Side-chain edits in a minibinder for a Burkholderiales methyltransferase

The target is a class I SAM-dependent methyltransferase from Burkholderiales.

Target sequence: MTGFSTDWLAQREPFDTAARALAWPSFGPLLETIRPTATAGASTPLRVLDLACGSGANLRALAPRLGGAQAWQLVDHDPALLAALPHAMASWAHAAGYRIDNCHNAGAALRVDGPEFSVELVTERADLGSGLDTLTIGQPHLITASALLDLVSARWIESLVQQAGRAGAAVLFALTVDGRTGWNPPDEADAEVQRLFASHQRRDKGFGPALGPTAGAFVARCLEAAGYAVVQSETDWEIDATGGAPTAPAMLAAMLEGMASAAIDQQPDALDIVRAWQARRLALIGRTQLRVGHRDLMAAPAQRPDPDPTTGRRPSQTP

Starting minibinder: MSFEEFKEKPGLIHAMGAYALALSNRDSEEGEKLEKSFNKWFKEEFGAELLKKFKEWFKRRFLS

This is the structural model for those sequences.
């Protein structure tokens, strides 16, 4: 499971951050529509369910942008990632000048306070491979995941959308690969290695047969069928090793090793071709640019037309 | 630590990328600076003996 290690998550986070920023002009207005209405003068925190949270990168990216008081439920099956989460949060908070405290409120594990937001969070270890039915998900306002949907099945996504609809929850799915990959300069084996890698990605990894690059389009269709207003944005990684900074070459080396390993695992007799490809890519690394296609999606239930304002028609009536 | 232990450490991938970058530029002033910086970092983190083994392994695996 080295592809989900704390090191890989840390390696990708700067590229994820740059990619996520591309979506915010489109997502910001929709975020304002999902906030709970203050009742009796009290502010209700925004309740967020984060699926396959890893060491918490999605919270770190979203919480400052969401603003206000927030209550997060962070779910992952991997105890090593959950064990790494408090340190990752502390490092982030200290670098940003946020305050972080252990929290004893109603089961919350940590509290983070920034200038315009506050978060209380709890982590939960759960295997999401059998779906969401094993979670006590409460009544979230927002269900979110990052880099997850390409790993799950169509059936899993249908269940997720159904559960979001029952809760009346908005959704935000970040960094779903969409199959667009562009190497510059190209190599004659790029297509073959990509084909083997894509076949490996579609293997069942505990969520049923994975949708891979088709996941983003599929979830959008499910949400639209469920009456959601959907907004999407291209959020590609741009990995440019021609600039001399060491971050991009390290990222490319990590991707080359991951792709090569998966391709060889998929078809062991391609070992020589794949390792030669990897060697050629490493030899060119300082002259290499790579675009990896991703899409971010946010959706909220569409507002119903107001009934007759003079009679106050009951919400249960079909308009 | 042994080189076999190092190969299982997170630093391996970072070292591969940094060294590959330096080698990509080795015929330039930039490549010379990159390798000098890489050598210094690696020696401080893992020691000179491991650096020698890493470079021999990298070259054998990817450059021949």
């Amino acid at each position: 499971m080295t592809g989900f290690s704390t090191d890989w998550l840390a390696q990708r986070e700067p590229f994820d951050t740059a990619a996520r920023a591309l979506a915010w002009p489109s997502f910001g207005p929709l975020l304002e529509t999902i906030r709970p209405t203050a009742t009796a003068g009290a502010s209700t925190p925004l309740r967020v369910l984060d699926l396959a949270c890893g060491s918490g990168a999605n919270l770190r990216a979203l919480a400052p942008r969401l603003g206000g008081a927030q209550a997060w439920q962070l779910v992952d099956h991997d105890p090593a990632l959950l064990a790494a989460l408090p340190h990752a949060m502390a490092s982030w908070a200290h670098a940003a000048g946020y305050r972080i405290d252990n929290c004893h409120n109603a089961g919350a594990a940590l509290r983070v306070d920034g200038p315009e937001f506050s978060v209380e969070l709890v982590t939960e270890r759960a295997d999401l491979g059998s779906g969401l039915d094993t979670l006590t998900i409460g009544q979230p306002h927002l269900i979110t995941a990052s880099a997850l949907l390409d790993l799950v099945s169509a059936r899993w996504i249908e269940s997720l959308v159904q559960q979001a609809g029952r809760a009346g929850a908005a959704v935000l799915f970040a960094l779903t690969v969409d199959g667009r990959t562009g190497w510059n300069p190209p190599d004659e084996a790029d297509a073959e290695v990509q084909r083997l890698f894509a076949s490996h990605q579609r293997r069942d990894k505990g969520f049923g047969p994975a949708l891979g690059p088709t996941a983003g389009a599929f979830v959008a269709r499910c949400l639209e069928a469920a009456g959601y207003a959907v907004v999407q944005s291209e959020t590609d990684w741009e990995i440019d090793a021609t600039g001399g900074a060491p971050t991009a070459p390290a990222m490319l080396a990590a991707m080359l090793e991951g792709m090569a390993s998966a391709a060889i695992d998929q078809q062991p007799d391609a070992l020589d071709i794949v390792r030669a490809w990897q060697a050629r890519r490493l030899a060119l690394i300082g002259r290499t640019q790579l675009r990896v296609g991703h899409r971010d999606l946010m959706a909220a239930p569409a507002q119903r037309p107001d009934p007759d304002p003079t009679t106050g028609r009951r919400p249960s009536q079909t308009p | 630590m042994s080189f076999e232990e190092f190969k299982e450490k997170p630093g391996l991938i970072h070292a591969m990328g940094a060294y590959a970058l330096a080698l990509s530029n080795r015929d330039s002033e930039e490549g010379e600076k990159l390798e000098k910086s890489f050598n210094k970092w690696f020696k401080e983190e893992f020691g000179a003996e491991l650096l020698k083994k890493f470079k021999e392994w990298f070259k054998r695996r990817f450059l021949s």

Nothing here was measured: every structure and every outcome is a computed prediction.

The first design makes the edit Phe62Tyr, adding a hydroxyl to an aromatic ring in the binder's fourth helix. The starting binder has no reliable placement on the target, so we cannot say what Phe62 touches. Modelled in complex with the target, the variant is seemingly no different as a binder. Its placement stays uncertain too. The starting sequence remains the parent, meaning the best design so far and the one that receives the next edits.

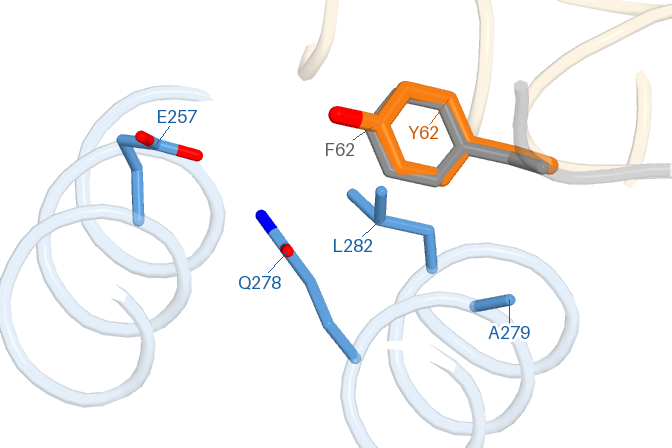
Phe62Tyr, with the old side chain in gray, the new one in orange, and target residues Glu257, Gln278, Ala279 and Leu282 in blue. Dashes in these pictures mark polar contacts in a single prediction; the description keeps to bonds found in a majority of the models.

Gly17Leu/Leu34Asn adds a branched hydrophobic side chain to helix 2 and swaps one in helix 3 for a polar amide. Neither old residue has contacts we can trust. The predicted effect on binding is a probable impairment. The variant also lacks a dependable placement, so contacts offer no explanation, and the two edits cannot be told apart. Both are dropped.

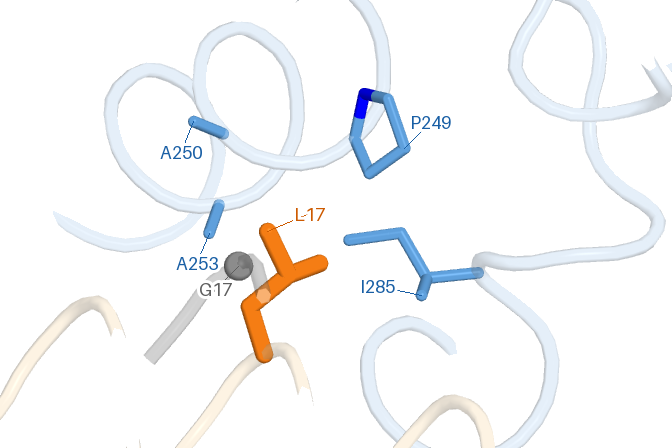
Gly17Leu, shown with target residues Pro249, Ala250, Ala253 and Ile285.

Leu21Lys puts a flexible, positively charged side chain on helix 2, replacing a leucine whose partners are likewise unknown. The prediction is essentially no change in binding. The lysine does not settle the binder onto any site, and the parent keeps its leucine.

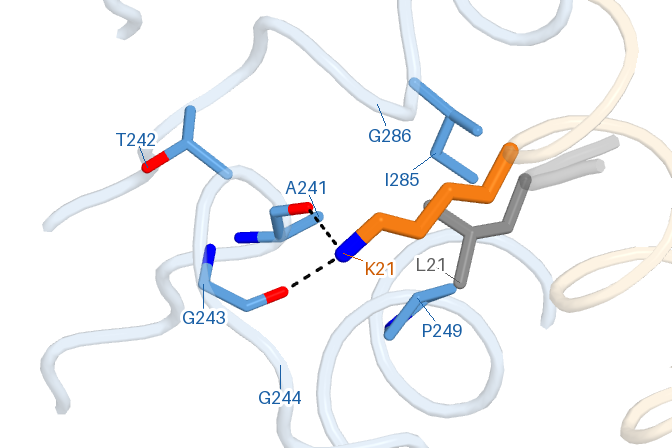
Leu21Lys, shown with target residues Ala241 to Gly244, Pro249, Ile285 and Gly286.

Gly17Ala/Leu21Tyr revisits two helix 2 positions, still without known contacts, giving one a methyl group and the other an aromatic ring. In the modelled complex, this variant appears to be a weaker binder. No trustworthy geometry emerges to show which edit is responsible, and the pair is set aside.

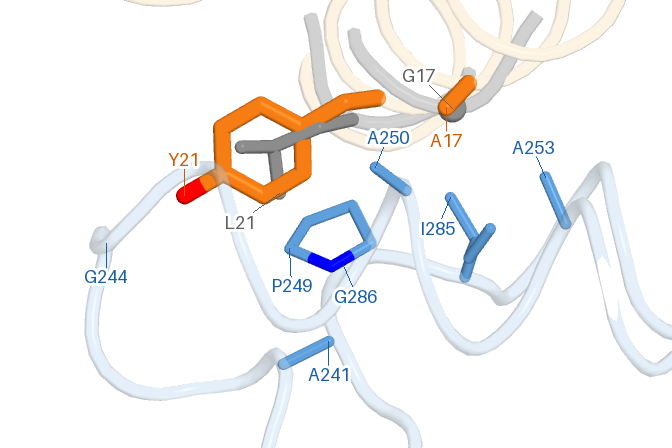
Gly17Ala/Leu21Tyr, shown with target residues including Gly244, Pro249, Ala250, Ala253 and Gly286.

Arg61Gln replaces a positive charge in helix 4 with a shorter, neutral amide. As with the rest of the starting binder, the arginine's contacts are unknown. On the target, the edit is computed to be a probable improvement, and this design becomes the parent. The binder now has a credible placement, with helices 2 and 4 against the target, yet Gln61 itself makes no consistent contact. Removing the charge may help indirectly, perhaps by easing repulsion in a helix rich in lysine and arginine, but the contacts do not explain the gain.

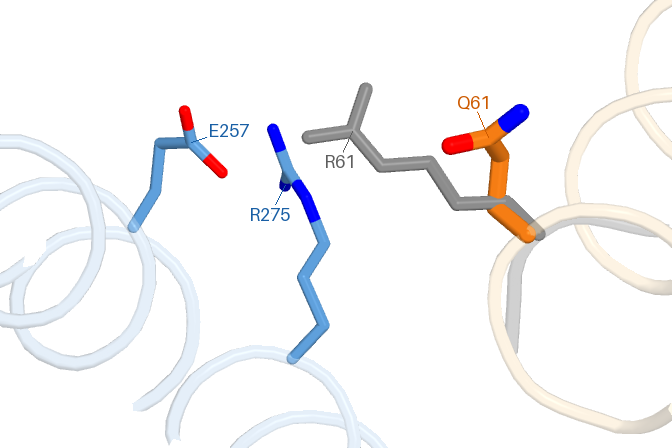
Arg61Gln, shown with target residues Glu257 and Arg275.

Pro10Arg/Ala20Gln lengthens two helix 2 side chains. In the parent, Pro10 rests against the target's Asp7, and Ala20 tucks against its Leu282 and Ile285. The prediction is a much worse binder, so neither edit is kept. The variant no longer has a well-defined position on the target. An arginine near an aspartate looks attractive, but a long, polar glutamine probably fits poorly where a methyl meets two hydrophobic side chains. Either edit could be at fault.

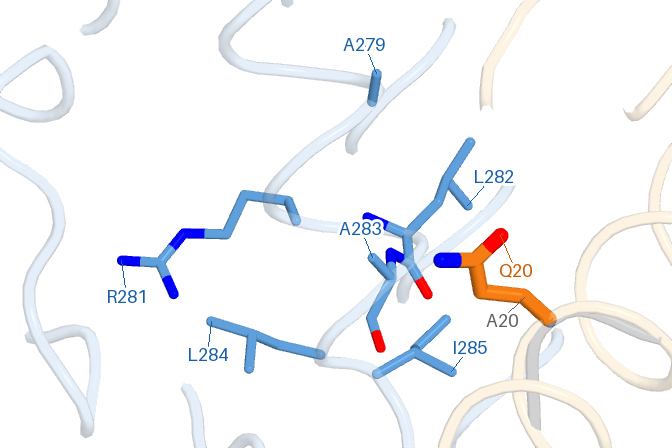
Ala20Gln laid onto the parent's pose, with target residues Ala279 and Arg281 to Ile285.

Ala20Ser comes alone, adding just a hydroxyl to the methyl that meets the target's Leu282 and Ile285. Modelled with the target, the variant is seemingly a weaker binder. Its placement becomes unreliable, and the parent stands. Since serine is hardly larger than alanine, the likely problem is polarity: a hydroxyl is costly to bury against hydrocarbon. Serine is also less favorable in a helix.

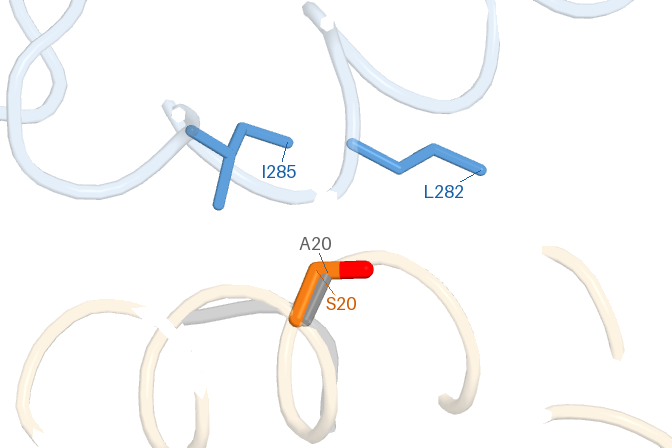
Ala20Ser, shown with target residues Leu282 and Ile285.

Gly17Tyr/Ala20Tyr places two aromatic rings about one helical turn apart. Gly17 only grazes the target's Pro249, Ala250 and Ala253, while Ala20 sits against its Leu282 and Ile285. The computed outcome is a probable impairment, and a large one, so the parent is unchanged. The variant finds no convincing way to dock. Helix 2 seems to lie close to the target here, where bulky rings could force the two surfaces apart.

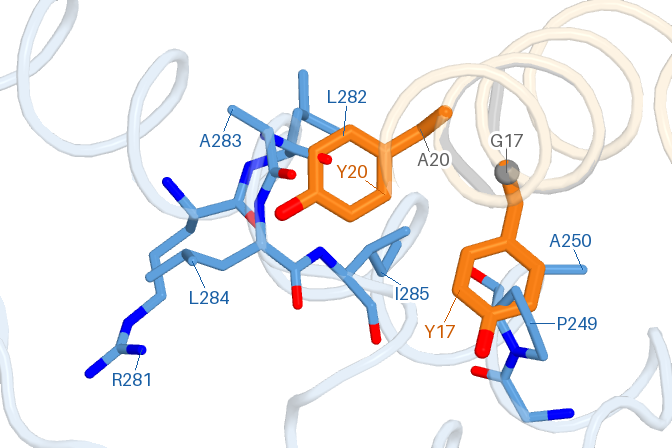
Gly17Tyr/Ala20Tyr laid onto the parent's pose, with target residues Ala248 to Ala250 and Arg281 to Ile285.

Met16Val/Phe62Tyr edits both contacting helices. Met16, in helix 2, brushes the target's Ala253, Gln278 and Leu282, and Phe62, in helix 4, lies against its Gln278, Ala279 and Leu282. The prediction is a much better binder, and both edits pass into the new parent. Val16 makes firmer contact with Ala253 and Leu282 than methionine did, while Tyr62 keeps the phenylalanine's partners. A compact valine may fill this hydrophobic spot with less loss of flexibility. That, and the earlier neutral result for Phe62Tyr, hint at Val16, but the earlier parent was different and the credit cannot be cleanly divided.

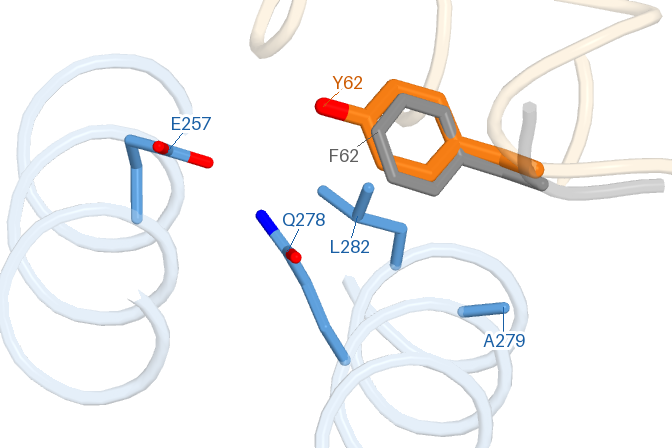
Phe62Tyr, shown with target residues Glu257, Gln278, Ala279 and Leu282.

Leu21Tyr/Gly31Phe adds aromatic rings to helices 2 and 3. Leu21 leans on the target's Pro249, and Gly31 has no regular partner on the target. In the modelled complex the variant looks like a stronger binder, and it takes over as the parent. Tyr21 keeps Pro249 and also reaches the target's loop residues Gly244 and Gly286. Phe31 makes no lasting contact, and the binder's Val16 loses its packing against target Ala253. Glycines leave backbone exposed for a flat ring to lie on, which may explain the gain, though an indirect contribution from Phe31 is possible. Leu21Tyr fared worse earlier alongside Gly17Ala, so its companion edit or its parent seems to matter.

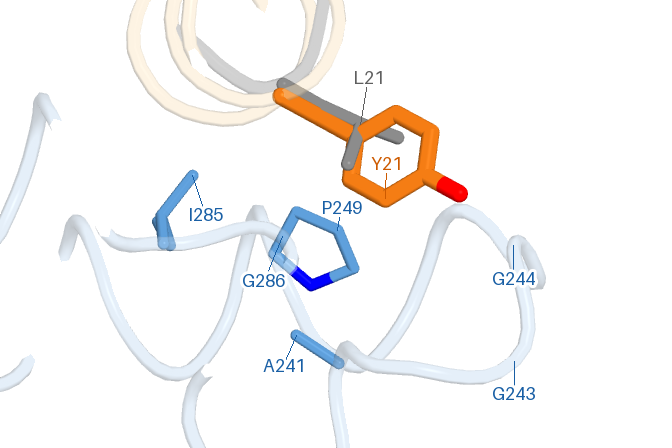
Leu21Tyr, shown with target residues Ala241, Gly243, Gly244, Pro249, Ile285 and Gly286.

Gly17Glu/Asn25Ser changes two lightly engaged helix 2 residues. Gly17 skims the target's Pro249, Ala250 and Ala253, and Asn25 just reaches its Gly286. Binding is predicted to suffer badly, and the edits are discarded. The binder's placement is no longer dependable. Glutamate would bring both bulk and charge to a tight, nonpolar patch, a plausible cause, although the effect of Ser25 is not separated out.

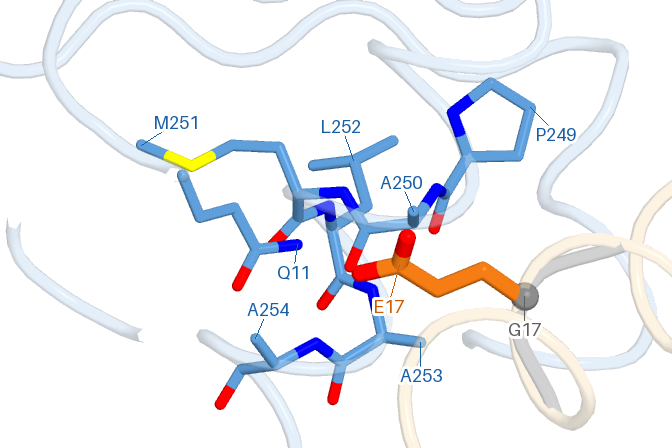
Gly17Glu laid onto the parent's pose, with target residues Gln11 and Pro249 to Ala254.

His14Leu/Tyr21Thr trades two helix 2 rings for smaller, branched side chains. His14 covers the target's Ala250, and Tyr21 spans its Gly244, Pro249 and Gly286. The computed result is a far worse binder, and the parent keeps both rings. No clear docking arrangement survives. Threonine is probably too short to bridge the two target loops, and leucine may not reproduce the histidine's flat contact, but their shares of the loss are unknown.

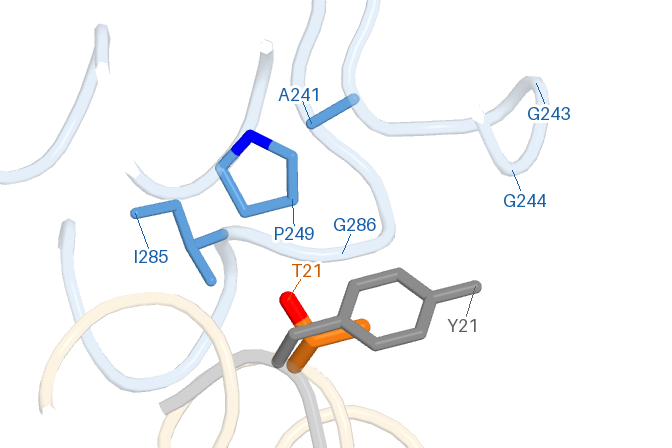
Tyr21Thr, shown with target residues Ala241, Gly243, Gly244, Pro249, Ile285 and Gly286.

His14Tyr/Ala20Phe enlarges both the ring over the target's Ala250 and the small side chain facing its Leu282 and Ile285. Modelled against the target, this variant is seemingly a far weaker binder and is not carried forward. Its position is too uncertain to assign contacts. Phenylalanine is hydrophobic like the patch it would face, so any trouble at position 20 is likely a matter of size. Tyr14 may contribute as well.

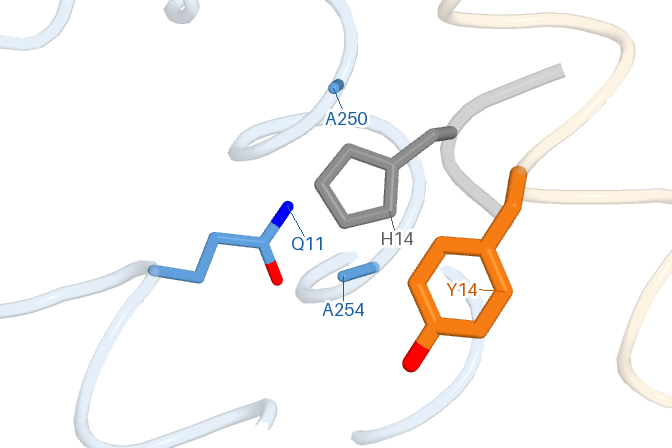
His14Tyr, shown with target residues Gln11, Ala250 and Ala254.

Ala20Ile/Ser24Tyr edits neighboring turns of helix 2. Ala20 meets the target's Leu282 and Ile285, while Ser24 hydrogen-bonds to the backbone of target Gly286 and, through its own backbone, to target Arg287. The prediction is a probable, severe impairment, leaving the parent in place. The variant cannot be positioned with confidence. Even isoleucine may be too large at position 20, and tyrosine holds its hydroxyl much too far out to stand in easily for serine's.

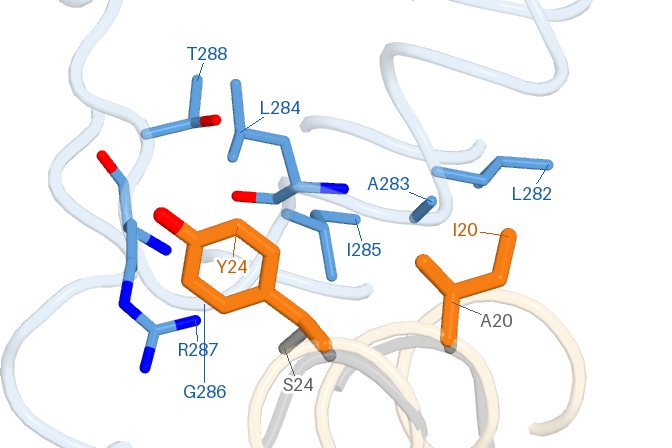
Ala20Ile/Ser24Tyr laid onto the parent's pose, with target residues Leu282 to Thr288.

Gly17Val is a single edit at the glycine that lightly touches the target's Pro249, Ala250 and Ala253. The prediction is a much worse binder, so glycine stays. The complex loses its defined arrangement, this time with no second edit to share the blame. Valine suits the nonpolar chemistry of the patch, which suggests that the obstacle is space. The glycine's faint contacts probably mark a close approach between helices, with no cavity to fill.

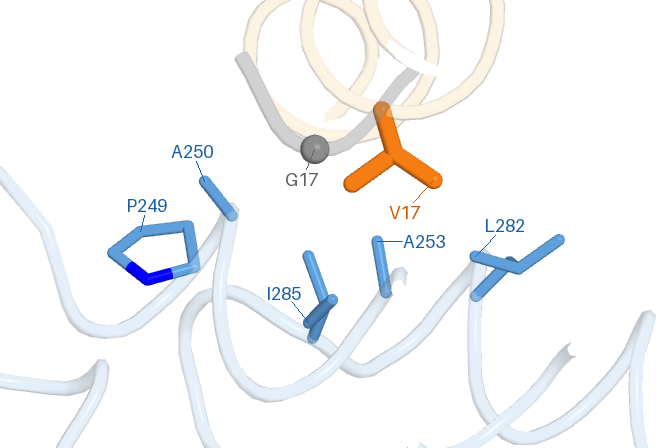
Gly17Val, shown with target residues Pro249, Ala250, Ala253, Leu282 and Ile285.

Glu8Tyr/Ala20Arg changes a helix 1 glutamate that has no persistent target contact, along with the alanine beside the target's Leu282 and Ile285. In complex with the target, the variant is modelled as a far weaker binder, and both edits are dropped. It has no reliable placement. A long, charged arginine against that hydrophobic patch is the likelier cause, in line with the other replacements of Ala20, though Tyr8 is never tested alone.

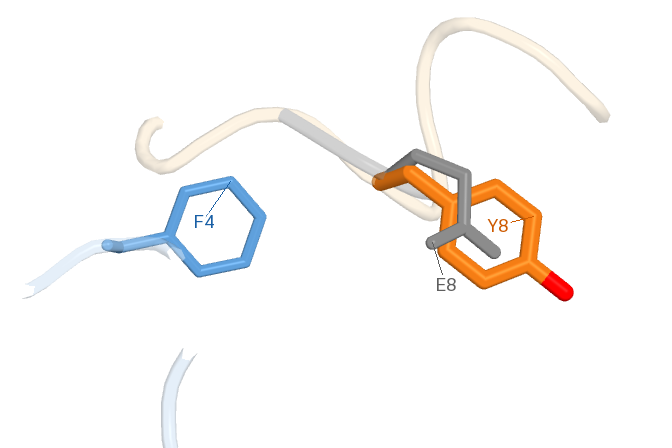
Glu8Tyr laid onto the parent's pose, with target residue Phe4.

The best design overall carries Met16Val/Leu21Tyr/Gly31Phe/Arg61Gln/Phe62Tyr. It is predicted to bind far better than the starting sequence, and its interface is modelled with confidence.

Final sequence: MSFEEFKEKPGLIHAVGAYAYALSNRDSEEFEKLEKSFNKWFKEEFGAELLKKFKEWFKRQYLS

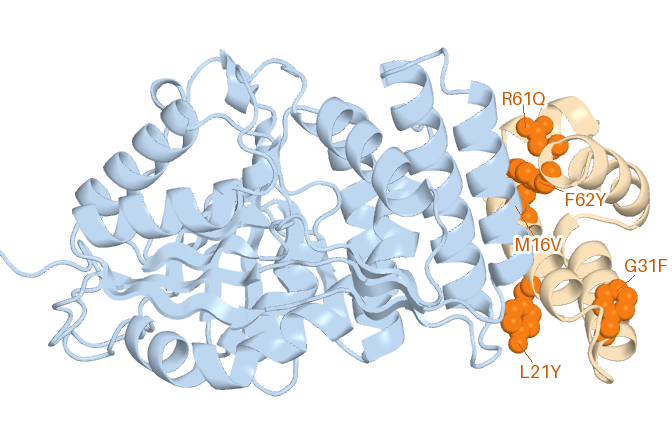
The whole final complex, with the target in pale blue, the binder in pale orange, and side chains that differ from the start as orange spheres.

The predictions favor a binder that lays helix 2 closely along a mostly nonpolar target surface, running from Pro249 to Ala254 and across to Leu282 and Ile285. At the center, they favor very small binder residues: glycine at 17 and alanine at 20. Moderate hydrophobic side chains sit nearby, with the binder's Ile13 on target Ala253 and Ala254 and its Val16 on target Leu282. Toward the start of the helix, the binder's Pro10 meets target Asp7 and its His14 covers target Ala250.

Aromatic rings appear to fit around that center. The binder's Tyr21 reaches across target Pro249 and the loop glycines 244 and 286, and its Tyr62 lies on target Gln278 and Leu282, as phenylalanine also can. A small polar residue, the binder's Ser24, supplies hydrogen bonds to the target loop at Gly286 and Arg287. Glutamine is favored over arginine at binder position 61, despite making no steady contact.

Above all, the predictions argue against bulk or polarity at binder positions 17 and 20, where every design with a replacement fares worse. They also suggest keeping His14, Tyr21 and Ser24, though the evidence for those comes only from paired edits.